Side-chain variation in a minibinder directed at the LytR response regulatory domain

The target is the response regulatory domain of the sensory transduction protein LytR from Staphylococcus saprophyticus subsp. saprophyticus.

Target sequence: RAIIVDDEPLARNELHYLLNQINHFEKIDKAENVSETLELLLYDDYDVIFLDINLMDESGLDLANKIKKMKHAPFIIFATAHDTFAVKAFELDAIDYILKPFEQQRIAQAVHKVE

Starting minibinder, 94 residues: PSPEARRVGREGLKALLDLWVAMDTGDERLIQSKIDAYAAYFVAAEAAARRMPERDARDLRAIMGDLADLFDLIMYGTDDEIEDLGRRIFRKLR

The site is mostly helical. Target residues V34, L38, L42 and Y43 offer a hydrophobic surface, accompanied by S35 and the acidic E36, E39, D45, E58 and D62, while K66, K69 and K71 form a basic patch. The binder approaches mainly through helices 1 and 4.

All structures and changes in binding described here are computational predictions, not measurements. Each candidate is made from, and compared with, the best design up to that point, called the parent.

1. Together, D79N, E83D and D84Y make predicted binding much weaker. In the parent, these helix 4 acids face the basic patch: D79 pairs with target K66, D84 pairs with target K71, and E83 rests against target M70 and K71. The candidate cannot be placed reliably on the target. Removing charges that complement the lysines is a plausible cause, although the swaps cannot be judged separately.

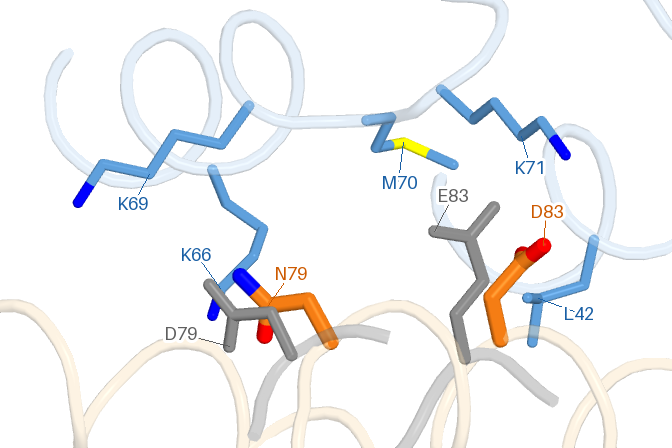
E83D and D79N near target K66, K69, M70 and K71, with old side chains in gray, new ones in orange and target residues in blue. Here and below, any dashes link polar atoms that lie close in one sampled model; the discussion ignores those that don't recur across predictions.

2. The helix 1 swap L17Y underperforms in silico. The parent's leucine lies among target S35, L38, E39 and L42, and with tyrosine no dependable binding geometry emerges. A larger ring ending in a hydroxyl may fit poorly against the target's leucines.

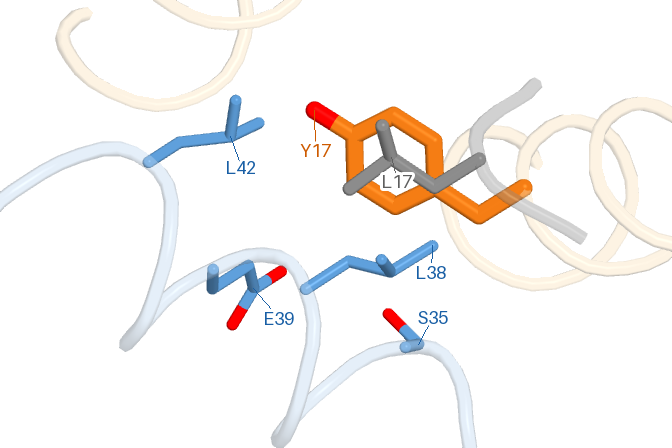
L17Y with target S35, L38, E39 and L42.

3. For D24E, the predicted effect is negative. Binder D24, on helix 1, forms salt bridges with target K66 and K69, whereas the candidate's placement is uncertain. Because glutamate keeps the charge and adds only a methylene group, the result suggests that the reach of the carboxylate matters.

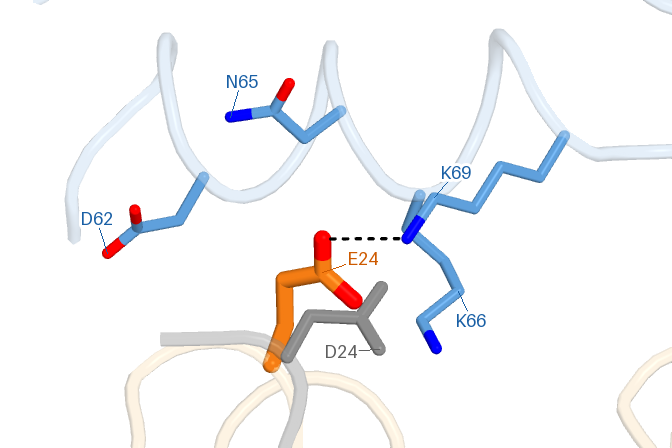
D24E beside target D62, N65, K66 and K69.

4. At the same position, D24G is predicted to destabilize the complex. Glycine has no side chain to pair with target K66 and K69, and the model yields no trustworthy arrangement of the partners. Both the missing charge and glycine's low helix propensity could contribute.

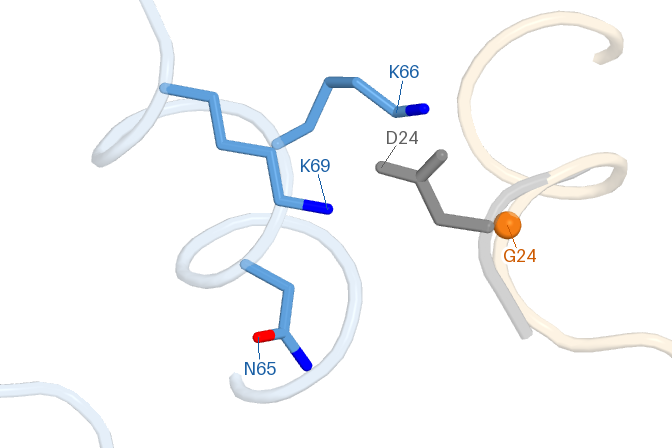
D24G beside target N65, K66 and K69.

5. With L17H, the modelled interface deteriorates sharply. Leucine's packing against target L38 and L42 gives way to a complex too uncertain to interpret. The polar imidazole is probably a poor substitute for an aliphatic group on this nonpolar surface.

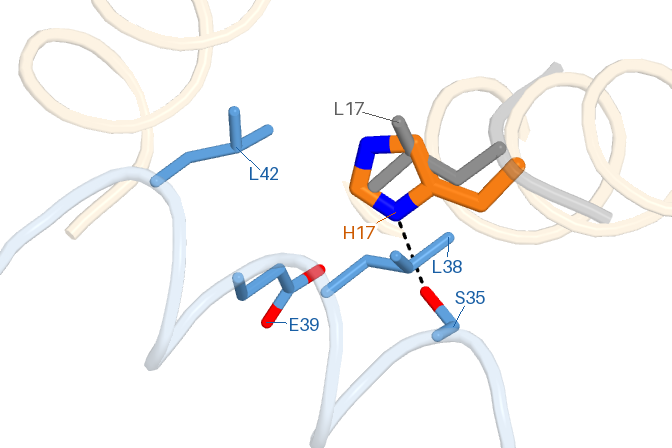
L17H among target S35, L38, E39 and L42.

6. Predicted binding is weaker after K14Y. The parent's lysine extends from helix 1 across target S35 and E39, but the tyrosine's contacts cannot be assigned with confidence. A bulky, neutral ring may be ill suited to this polar, acidic part of the site.

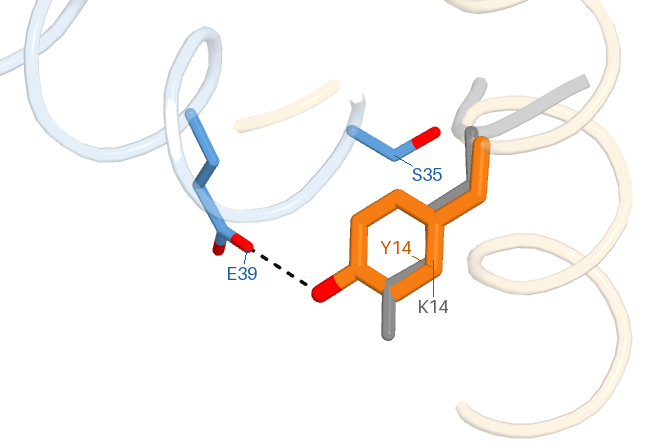
K14Y next to target S35 and E39.

7. R10Y, also on helix 1, has a negative predicted effect. Binder R10 only grazes target E39 in the parent, and the candidate has no well-defined docking. So marginal a contact does not explain the loss, although longer-range attraction to the acidic surface might play a part.

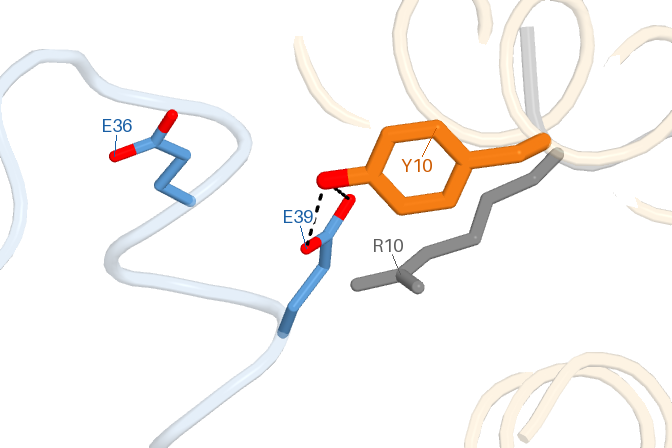
R10Y near target E36 and E39.

8. The candidate carrying D18S, W20Q and R87K underperforms by a wide margin in silico. In the parent, D18 sits near the like-charged target E58, W20 leans on target K66, and R87 covers target L42 while hydrogen bonding to its backbone. No reliable complex is obtained. Losing the indole and guanidinium groups may outweigh any relief of repulsion, but the individual effects are unresolved.

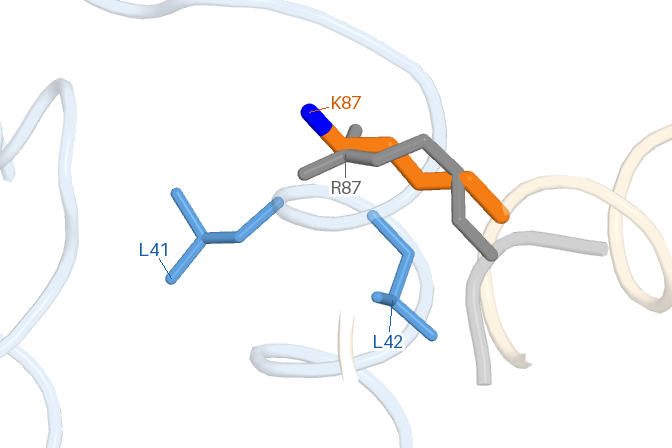
R87K with target L41 and L42.

9. Combining L17K, D24N and F90V is predicted to destabilize the complex severely. The swaps put a charge where the binder meets target L38 and L42, neutralize the partner of target K66 and K69, and shrink the helix 4 side chain lying on target E39 and Y43. The resulting orientation is uncertain. Earlier results make binder positions 17 and 24 likely contributors, and the valine's own effect cannot be read.

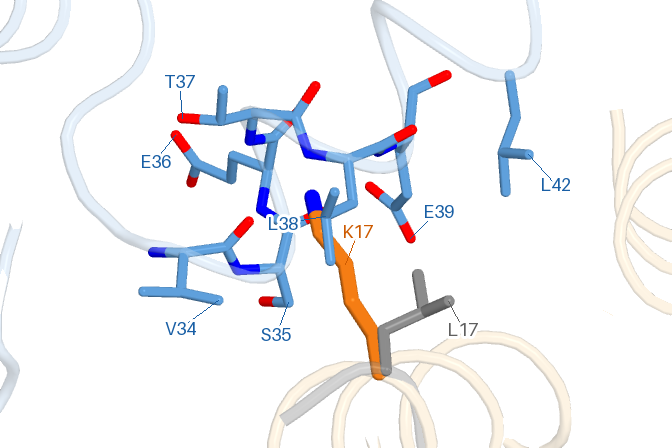
L17K, overlaid on the parent's pose, with target residues including S35, L38, E39 and L42.

10. T25R weakens predicted binding. The parent's threonine, on helix 1, touches target D62. An arginine might be expected to pair with that aspartate, but the model settles on no credible geometry, and the contacts leave the result unexplained.

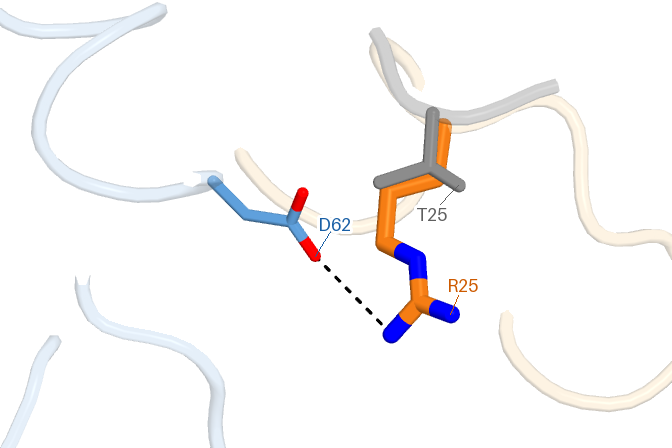
T25R and target D62.

11. With D18L, the modelled interface improves greatly. The helix 1 aspartate lies close to target E58, an acid facing an acid, whereas leucine packs against target V34. The swap probably helps both by removing repulsion and by adding hydrophobic contact. Although binder L17 no longer reaches target S35, this candidate becomes the parent.

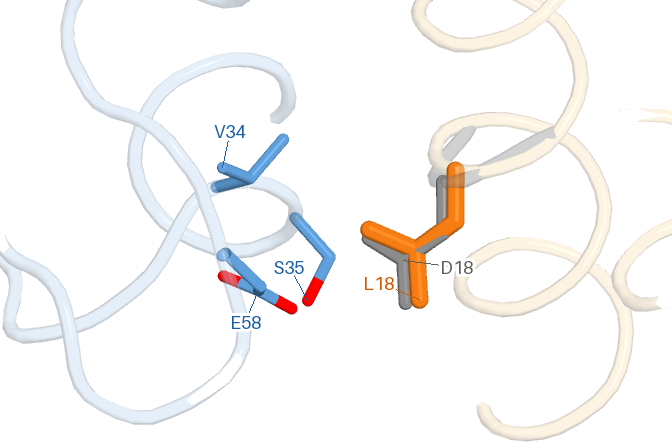
D18L with target V34, S35 and E58.

12. For L17M, G86V and R94L together, the predicted effect is strongly negative. Binder M17 keeps its contact with target L38 and adds S35, while V86 on helix 4 packs against target L42, which glycine scarcely reaches. At the binder's terminus, R94's hydrogen bond and packing with target Y43 give way to a glancing contact between L94 and target E39. Some packing is gained elsewhere, but binder D24, D79 and D80 lose their links to target K69, K66 and K71, respectively. The added packing apparently fails to compensate, though no single swap can be blamed.

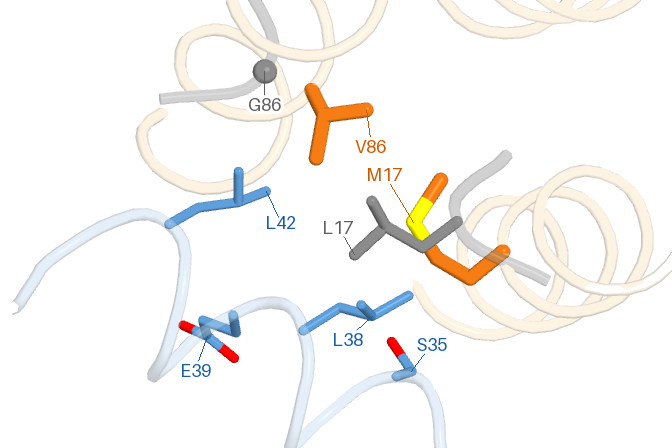
L17M and G86V with target S35, L38, E39 and L42.

13. F90R outperforms the parent in silico. Arginine retains phenylalanine's contacts with target E39 and Y43 and also lies against L42. Binder L17 gains contact with target E39, while binder R87 moves its hydrogen bond from the backbone of target L42 to that of L41 and forms a salt bridge with target D45. Replacing the rigid ring may let helix 4 seat more favorably. F90R is carried forward alongside D18L.

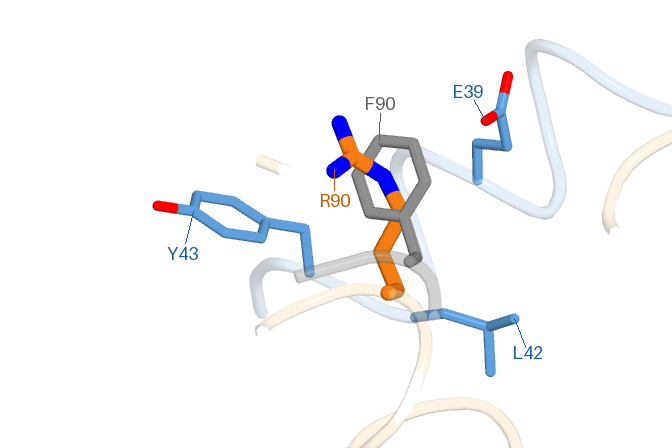
F90R against target E39, L42 and Y43.

14. Made in this parent, L17Y gives far weaker predicted binding. Tyrosine still meets target L38 and L42 but loses E39, and the binder shifts on the target. Binder R10 and L13 now touch target Y43, and binder K14 trades packing on target S35 for a hydrogen bond. However, the salt bridges from binder R10 to target E39 and from binder D24 to target K69 disappear. The ring seems to fit only by displacing the surrounding interface.

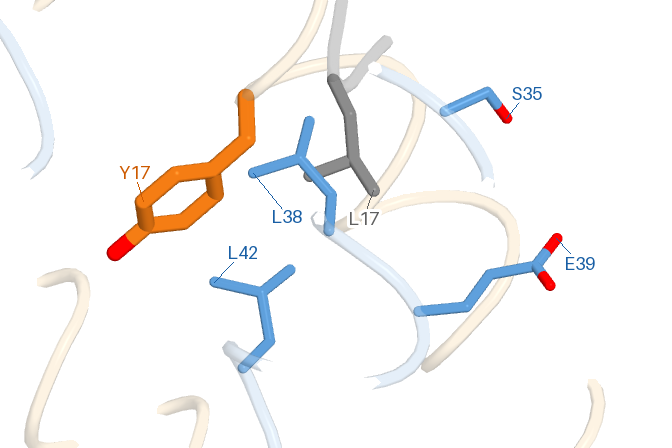
L17Y alongside target S35, L38, E39 and L42.

15. The modelled interface deteriorates markedly with W20Y. Like tryptophan, the helix 1 tyrosine rests on target K66, and it adds a backbone hydrogen bond with that residue. Binder D24 also gains packing there, but binder D79 loses its salt bridge to the same lysine. The broader indole may hold target K66 where both binder helices can engage it.

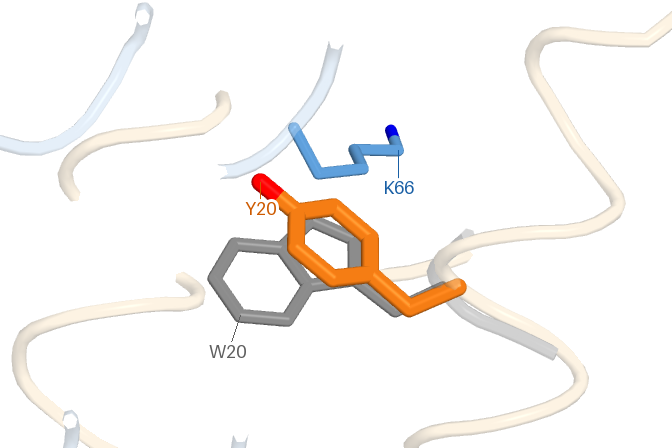
W20Y beside target K66.

16. Jointly, K14H, I82V and R90V are predicted to stabilize the complex. Where lysine only packs against target S35 and E39, binder H14 hydrogen bonds to both and also touches target E36. Binder V90 preserves arginine's contacts with target E39, L42 and Y43, and position 82 on helix 4 has no persistent target contact before or after. Binder L17 regains target S35, and binder R94 forms a salt bridge with target E39. The histidine's hydrogen bonds are a plausible source of the gain, but no candidate isolates them. All three swaps pass into the parent.

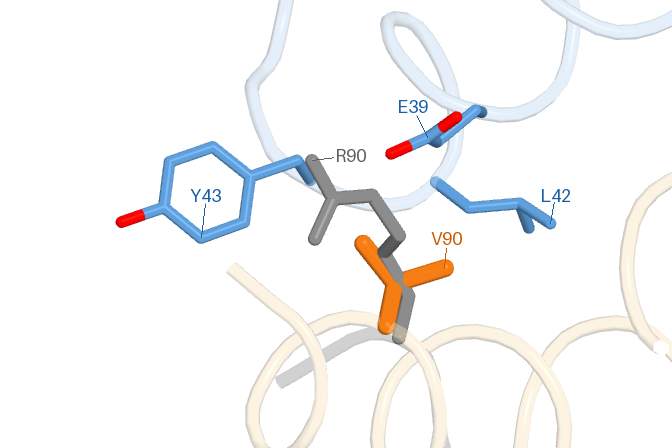
R90V against target E39, L42 and Y43.

17. R91Q leaves predicted binding essentially unchanged. At this helix 4 position, both residues hydrogen bond to the backbone of target Y43, and glutamine adds packing against it. The positive charge therefore appears dispensable when a hydrogen-bond donor remains. The parent keeps R91.

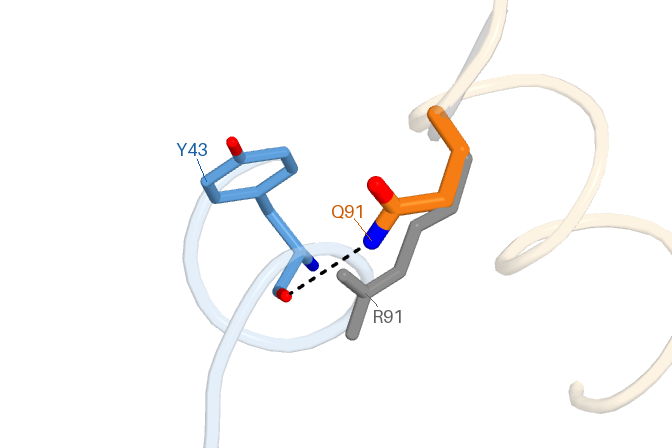
R91Q next to target Y43.

18. The predicted effect of G86A is roughly neutral. Alanine turns glycine's faint contact with target L42 into packing. Binder R87 gains a hydrogen bond to the backbone of target L42 but loses its salt bridge with target D45, and binder L17 loses contact with target S35 and E39. The gains and losses may cancel, and G86 is retained.

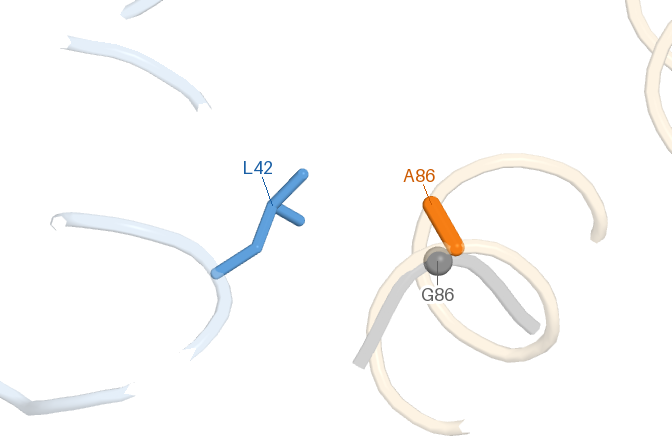
G86A next to target L42.

The best design overall is candidate 16, which differs from the start by K14H, D18L, I82V and F90V. It greatly outperforms the starting design in silico, and its interface is predicted with confidence.

Final sequence: PSPEARRVGREGLHALLLLWVAMDTGDERLIQSKIDAYAAYFVAAEAAARRMPERDARDLRAIMGDLADLFDLIMYGTDDEVEDLGRRIVRKLR

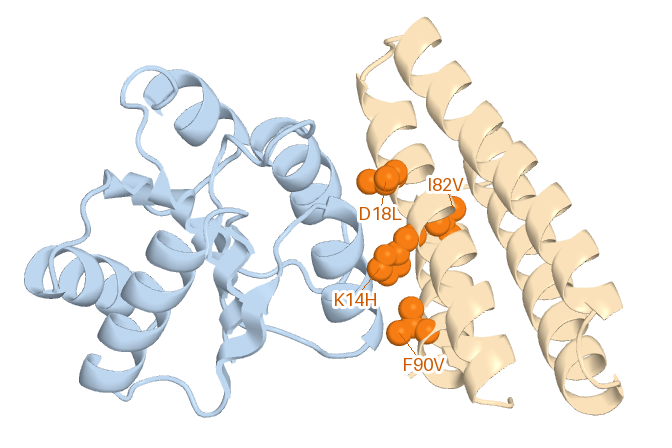
The final complex, with the target in pale blue, the binder in pale orange and side chains that differ from the start as orange spheres.

Against this target, the predictions favor an aliphatic center on binder helix 1, with L17 on target L38 and L42, and L18 and V21 on target V34. Leucine in place of an acid at position 18, near target E58, gives the clearest gain from a single swap. On helix 4, binder position 90 covers target E39, L42 and Y43 without needing a ring: arginine outperforms phenylalanine, and valine makes the same contacts in the best design.

Around that center, the predictions favor closely matched polar partners. Binder D24, D79 and D84 supply acids for target K66, K69 and K71, with tryptophan at binder position 20 lying against target K66. The acidic and polar parts of the site are met by binder R10, H14 and R94 around target E39, and by binder R87 at target D45, while binder position 91 accepts arginine or glutamine. The predictions argue against tyrosine or histidine at binder position 17, tyrosine at 10, 14 or 20, arginine at 25, and lengthening or removing the side chain of D24. They also give no support to extra packing obtained at the expense of salt bridges to the target's lysines.